# Substitutions in a nanobody designed against a PIN family toxin

The target was the PIN family toxin component of a toxin-antitoxin system from a Chloroflexota bacterium, possibly one domain of the full protein. The nanobody's site spanned the target's N-terminus, a long loop and parts of neighboring helices and strands. Every structure and outcome here was computed, with no experimental measurement of binding.

Target sequence: MTKFVTAVFDTNILVRLRLAKSKAIRKLWDALLAGEFELITSESILAELDRVLHYPRIFDSNRLSDESVAEFIDTLRRKAVLIEELYEVWRVDEDETDNMFLAAALETYADYLVSEDKHLRAIKYYHGVQIVGLAQFQKEIGL

Starting nanobody: QVQLQESGGGLVQPGGSLRLSCAASGTLDENYANGWYRQAPGKERELVASILRGDRTRYAESVEGRFTISRDNVKNTLYLQMNSLKPEDTAMYYCRDSASKSWGQGTQVTVSS

Predicted starting complex, target first:
């Protein structure tokens, strides 16, 4: 009986998955689709992703379309485990966005929160959730 | 909208066992994490156990090894088997269906000599 790793990804990691600019990121996407780990997300996180993917620097520079963004988000909605954050469990720096990711992780007891954000990374460990960068996460799941 | 009803709470001595049930009026969506929460007087509601897709489970450290969450997707029911109960487990226990954003009304568990 193999324990599956569970993780919450912050918005920046999800954007990188959509843009798929490196081999390492494409392997991570394939691992998600194959069920080699469990992504946990929420409608709040997906709404943030939708907003960020529509920033002109991202949307125009990568020639995205409304349809391609919606399709990516729908794929995440189908492939991830969803949770609605309660927002009552919290101890975080002042960034409200960081609270969203920590809440999703805490309300599922996720193994990891994957982020490159220095505020989150500085926490390292919070109530059973390990906060790690992308490279460390890939190492933990054998990529 | 899905309605939830918890049952199975009661008064029990330390070391005893209880099994909580949460009957849902409709289908529980397997793509959402569902769970049991508890709230003691004067404290914040805390997650006790979560069940994810594929019946993968997660537990608060304080209950790991003692509590078991499960679900029956045919009956649309969540369960919490609680063994080796301690006075600090005393709380109102709630189930939650994240997909419909529904809570039950709660069932009281009291562990006392």
């Amino acid at each position: 009986m193999t324990k599956f790793v569970t993780a919450v990804f912050d918005t920046n990691i999800l954007v990188r998955l959509r843009l798929a600019k490196s081999k390492a990121i494409r392997k991570l996407w394939d691992a998600l689709l194959a069920g080699e780990f469990e992504l946990i997300t929420s409608e709040s996180i997906l709404a943030e992703l939708d907003r960020v993917l529509h920033y002109p620097r991202i949307f125009d520079s990568n020639r995205l379309s409304d349809e391609s963004v919606a399709e990516f988000i729908d794929t995440l909605r189908r492939k991830a485990v969803l949770i609605e954050e309660l927002y009552e469990v919290w101890r975080v720096d002042e960034d409200e966005t960081d609270n969203m990711f920590l809440a999703a992780a805490l309300e599922t007891y996720a193994d990891y929160l994957v982020s490159e954000d220095k505020h989150l990374r500085a926490i390292k460990y919070y109530h059973g959730v390990q906060i790690v960068g992308l490279a460390q996460f890939q190492k933990e799941i054998g990529l | 909208q899905v309605q939830l009803q918890e049952s199975g709470g009661g008064l029990v001595q330390p070391g005893g066992s209880l099994r909580l049930s949460c009957a849902a009026s409709g289908t529980l969506d397997e793509n959402y994490a569902n769970g049991w929460y508890r709230q003691a007087p004067g404290k914040e509601r805390e997650l006790v156990a979560s069940i994810l897709r594929g019946d993968r489970t997660r537990y608060a450290e304080s209950v790991e090894g003692r509590f078991t969450i499960s679900r029956d997707n045919v009956k649309n029911t969540l369960y919490l088997q609680m063994n080796s109960l301690k006075p600090e487990d005393t709380a109102m226990y709630y189930c939650r269906d994240s997909a419909s954003k529904s809570w039950g009304q709660g069932t009281q568990v009291t562990v006392s000599s």

Numbering runs sequentially along each chain, without an antibody numbering scheme. Each mutant was made from and compared with the parent, meaning the best design up to that point. Substitutions are always in the nanobody.

## L52I

L52I, in CDR2, came out ahead in the prediction and became the parent. Leucine had rested against target V81 and T108, whereas isoleucine kept V81 and touched E38 instead of T108. Isoleucine is just as hydrophobic but branches closer to the backbone, a shape that may have suited this spot better. The mutant also lost the hydrogen bond from nanobody R58 to target T6, so the contacts alone did not clearly explain the gain.

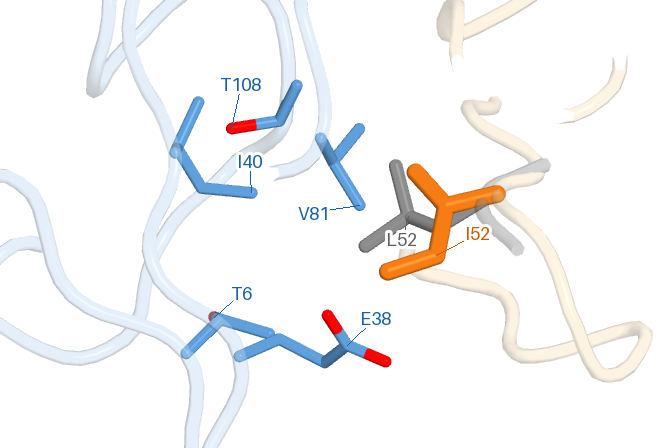
L52I near target E38, V81 and T108, with the old side chain gray, the new one orange and target residues blue. In every panel, a dashed line is a polar contact in that particular model; only those that persist from model to model count as bonds in the text.

## I52V/R56E

The CDR2 pair I52V/R56E ranked far worse, and the complex could not be modelled reliably. In the parent, I52 lay against target E38 and V81, while R56 touched target F4 and formed a salt bridge with E38. Valine offers less hydrophobic surface, and glutamate would bring a negative charge toward the acidic E38. Repulsion was a plausible cause, but neither substitution was tested alone.

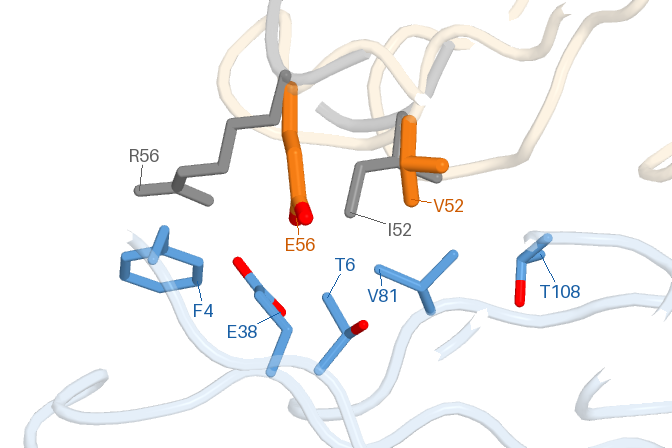
I52V/R56E laid onto the parent's pose, near target F4, E38 and V81.

## R56Q/Y59F

R56Q/Y59F, also in CDR2, was predicted to boost binding, and both substitutions were carried forward. Q56 gave up the salt bridge to target E38 but stayed against F4 and hydrogen-bonded to its backbone, a natural job for a neutral amide. Position 59 only grazed target Y109, with or without its hydroxyl.

Elsewhere, nanobody R96 gained a salt bridge to target E107 and a hydrogen bond to the E84 backbone, while nanobody R58 came close to the like-charged target K3. This mutant alone could not divide the credit between its substitutions.

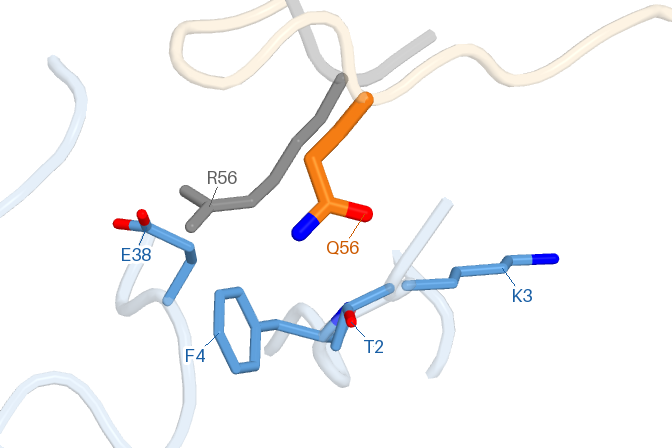
R56Q near target K3, F4 and E38.

## R96M/K101V

With R96M/K101V in CDR3, the design became a much poorer predicted binder. M96 still touched target L86 but lost arginine's bonds to E107 and the E84 backbone. V101 lay against target E84 and L86 without lysine's hydrogen bond to Y87. Nanobody S98 also lost its hydrogen bonds to the target's L82 and E84 backbone, and I52 lost contact with target E38.

Removing both positive charges beside an acidic patch probably cost more than hydrophobic contact could repay, though each substitution's share was unknown.

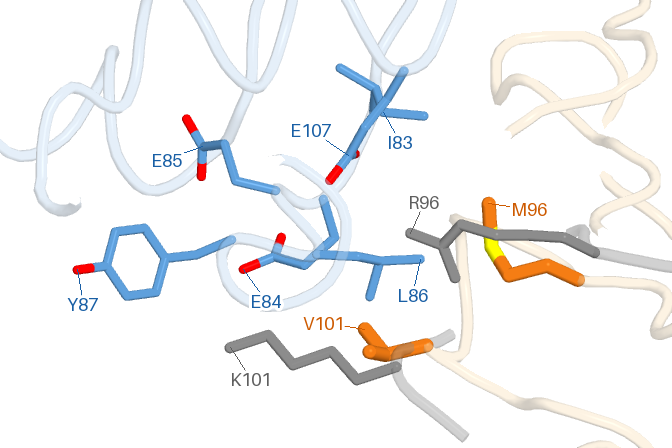
R96M/K101V near target E84, L86, Y87 and E107.

## Q56R

Q56R, which restored the original arginine while keeping F59, ranked worse. The salt bridge to target E38 returned, at the expense of glutamine's hydrogen bond to the F4 backbone. Farther away, nanobody R96 and S98 lost hydrogen bonds to the backbone of target E84 and L82, respectively. This reversion showed that Q56 was preferred in this parent, even though arginine offered a charge pair.

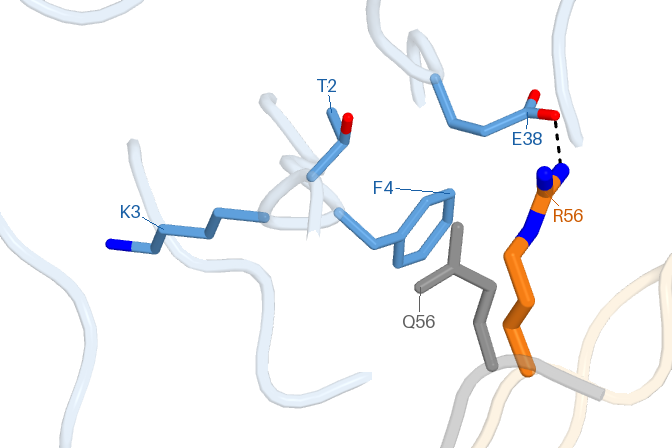
Q56R near target F4 and E38.

## A33W

A33W, in CDR1, fell far behind in the prediction and gave no trustworthy binding mode. The parent's alanine had only brushed target V81, L82, I83 and T108. Tryptophan might have filled that largely hydrophobic space, but this parent apparently did not accommodate the large ring.

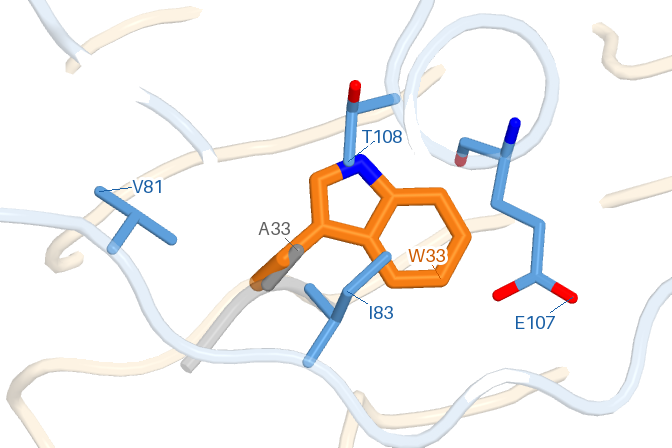
A33W near target V81, I83 and T108.

## Y32E

Predicted binding diminished sharply with Y32E, also in CDR1, and the nanobody could no longer be placed with confidence. Tyrosine had lain against target L82. Glutamate replaced a broad aromatic surface with a charge, probably a poor partner for leucine.

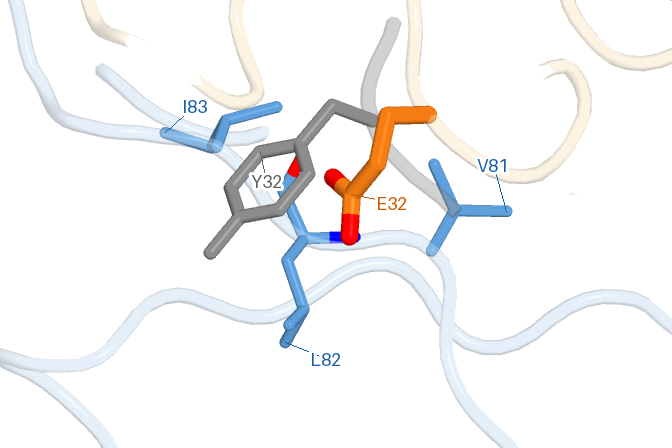
Y32E laid onto the parent's pose, near target V81, L82 and I83.

## R53M/S98T

R53M/S98T, spanning CDR2 and CDR3, ranked much worse and left the pose uncertain. R53 had formed a salt bridge with target E38, hydrogen-bonded to the K79 backbone and leaned on V81. Methionine could plausibly replace only the nonpolar contact. S98 had touched target I83 and hydrogen-bonded to the backbone of L82 and E84, where threonine's extra methyl may have caused crowding. Either substitution, or both, could have been responsible.

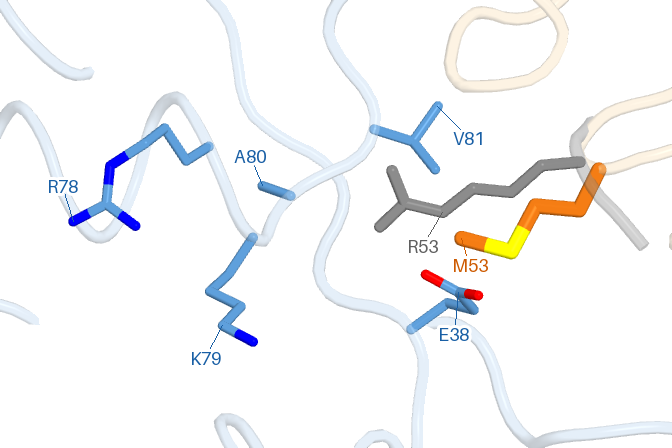
R53M from R53M/S98T laid onto the parent's pose, near target E38, K79 and V81.

## Q56R/S98A

Q56R/S98A came out behind the parent in the prediction. R56 again exchanged the hydrogen bond to target F4 for a salt bridge with E38. A98 kept the contact with target I83 and the main-chain hydrogen bond to E84, but had no hydroxyl to offer the L82 backbone. Since Q56R alone had already ranked worse, the alanine could not be blamed on this evidence.

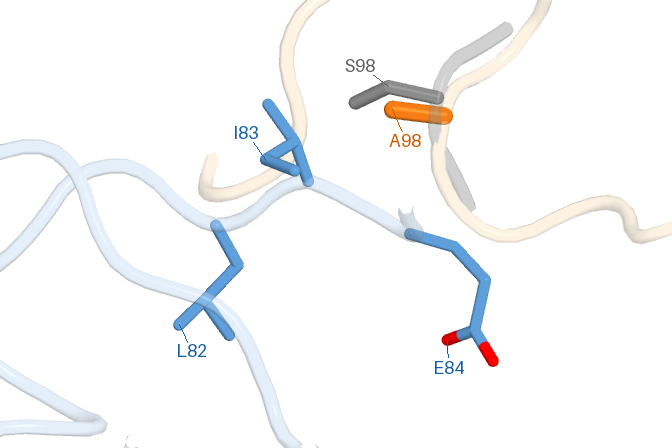
S98A from Q56R/S98A, near target L82, I83 and E84.

## S98G

S98G was a better predicted binder and took over as the parent. Glycine dropped both the hydrogen bond to target L82 and the contact with I83, keeping only the main-chain hydrogen bond to E84. In CDR2, nanobody S50 gained a hydrogen bond to the target's T108 backbone.

The serine side chain was therefore dispensable. Glycine's small size and backbone freedom may have let the nanobody settle more comfortably against the target loop.

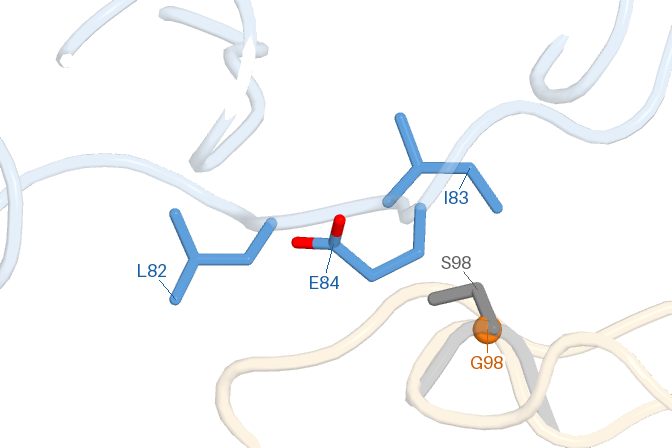
S98G near target L82, I83 and E84.

## A33W/Q56R

On the G98 parent, A33W/Q56R ranked about the same and was not kept. W33 now lay against target V81, I83 and T108 while preserving the main-chain hydrogen bond to L82. R56 lost glutamine's bond to target F4, but formed the E38 salt bridge and reached the G35 backbone.

In the framework, nanobody Y37 shifted its hydrogen bond from the target's E107 side chain to its backbone, and L47 lost contact with target E107 and T108. The gains and losses seemed to cancel.

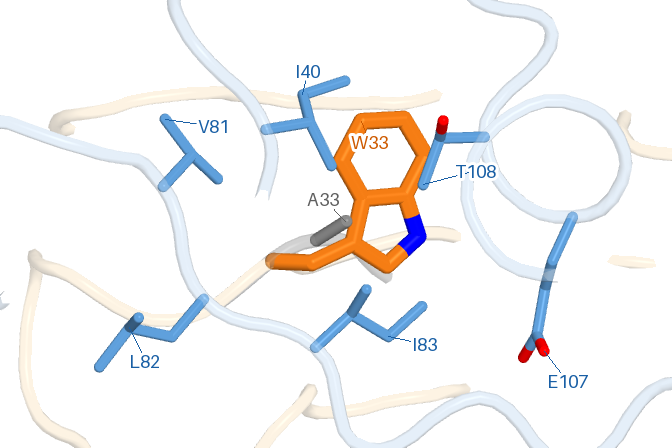
A33W from A33W/Q56R, near target V81, L82, I83 and T108.

## A33W with G98

A33W alone was predicted to diminish binding relative to the G98 parent. The ring made the same contacts with target V81, I83 and T108, and nanobody Y37 and Q56 gained hydrogen bonds to the target's E107 backbone and E38, respectively. However, nanobody L47 again lost target E107 and T108, and S50 lost its bond to the T108 backbone.

Tryptophan seemed to make room by displacing other contacts. It was tolerated better with G98 than with S98, and better still alongside R56, but never beat its parent.

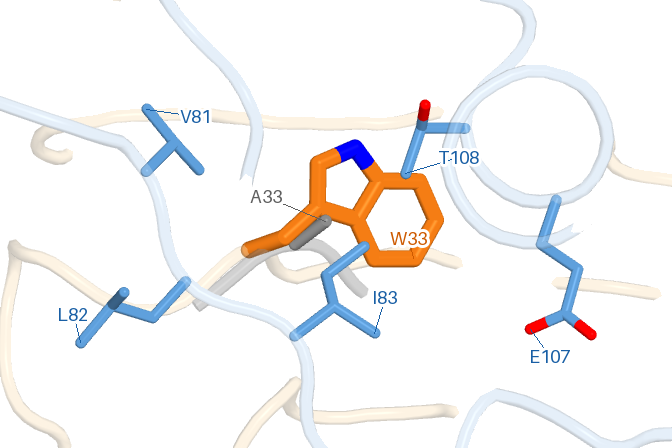
A33W near target V81, I83, E107 and T108.

## K101R

K101R left the ranking essentially unchanged, so lysine stayed. Arginine retained the contacts with target E84 and L86, adding a salt bridge to E84 and a hydrogen bond to S44. Those additions brought no predicted benefit, perhaps because exposed polar groups interact about as well with water.

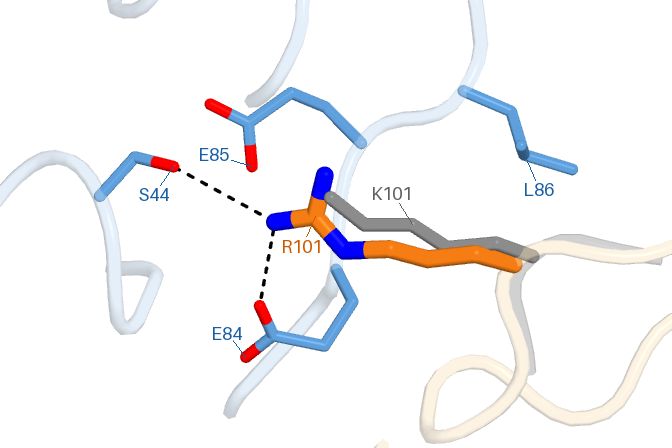
K101R near target S44, E84 and L86.

## Q56R/K101R

Q56R/K101R was level with the parent in the prediction and was not adopted. R56 traded the hydrogen bond to target F4 for the E38 salt bridge, while R101 paired with target E84 and hydrogen-bonded to the E85 backbone. Nanobody R58 moved from target K3 toward F4, and Y37 lost its bond to target E107. Arginine at 56 carried no evident penalty here, suggesting that the preference for glutamine depended on the rest of the design.

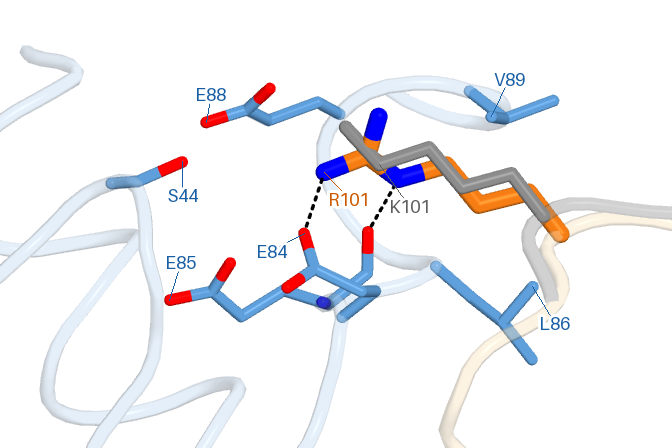
K101R from Q56R/K101R, near target E84, E85 and L86.

## R58I

R58I, in CDR2, ranked far below the parent, with no dependable model of the complex. R58 had formed a salt bridge with target D111, hydrogen-bonded to the F4 backbone and lain against K3 and Y109. Isoleucine removed the like-charge pairing with K3, but is too short and nonpolar to replace those bonds. Arginine's interactions evidently outweighed any repulsion.

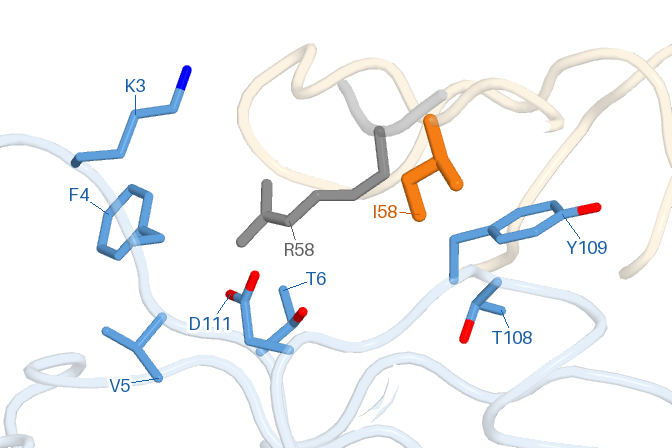
R58I laid onto no other view than its own close-up, near target K3, F4, Y109 and D111.

## The L52I/R56Q/Y59F/S98G design

The best design overall carried L52I/R56Q/Y59F/S98G. It ranked far better than the starting nanobody, and its interface was predicted with confidence.

Final nanobody: QVQLQESGGGLVQPGGSLRLSCAASGTLDENYANGWYRQAPGKERELVASIIRGDQTRFAESVEGRFTISRDNVKNTLYLQMNSLKPEDTAMYYCRDGASKSWGQGTQVTVSS

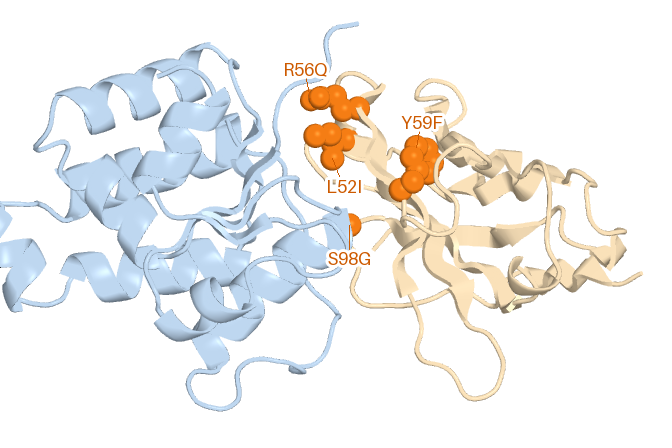
The final complex, with the target pale blue, the nanobody pale orange and side chains that differ from the start as orange spheres.

## What this target wants from a binder

The predictions favored main-chain pairing with the target loop, from nanobody N31 and A33 to target L82 and from G98 to target E84. Small residues suited positions 33 and 98, with aromatic Y32 covering target L82. Isoleucine at 52 suited target V81, while framework L47 and A60 met target Y109 and W103 met L86.

They also favored long, positive side chains facing the target's acidic residues. The clearest case was nanobody R58 at target D111. R53 at target E38 and R96 at target E107 looked important too, though they were only changed in double mutants. Lysine and arginine served equally at 101, glutamine was preferred at 56 depending on context, and the effect of F59 was never isolated.

The modelled outcomes argued against a negative charge at 32, tryptophan at 33, hydrophobic replacements for the interface arginines and, less certainly, glutamate at 56. Adding a salt bridge was not enough to improve predicted binding.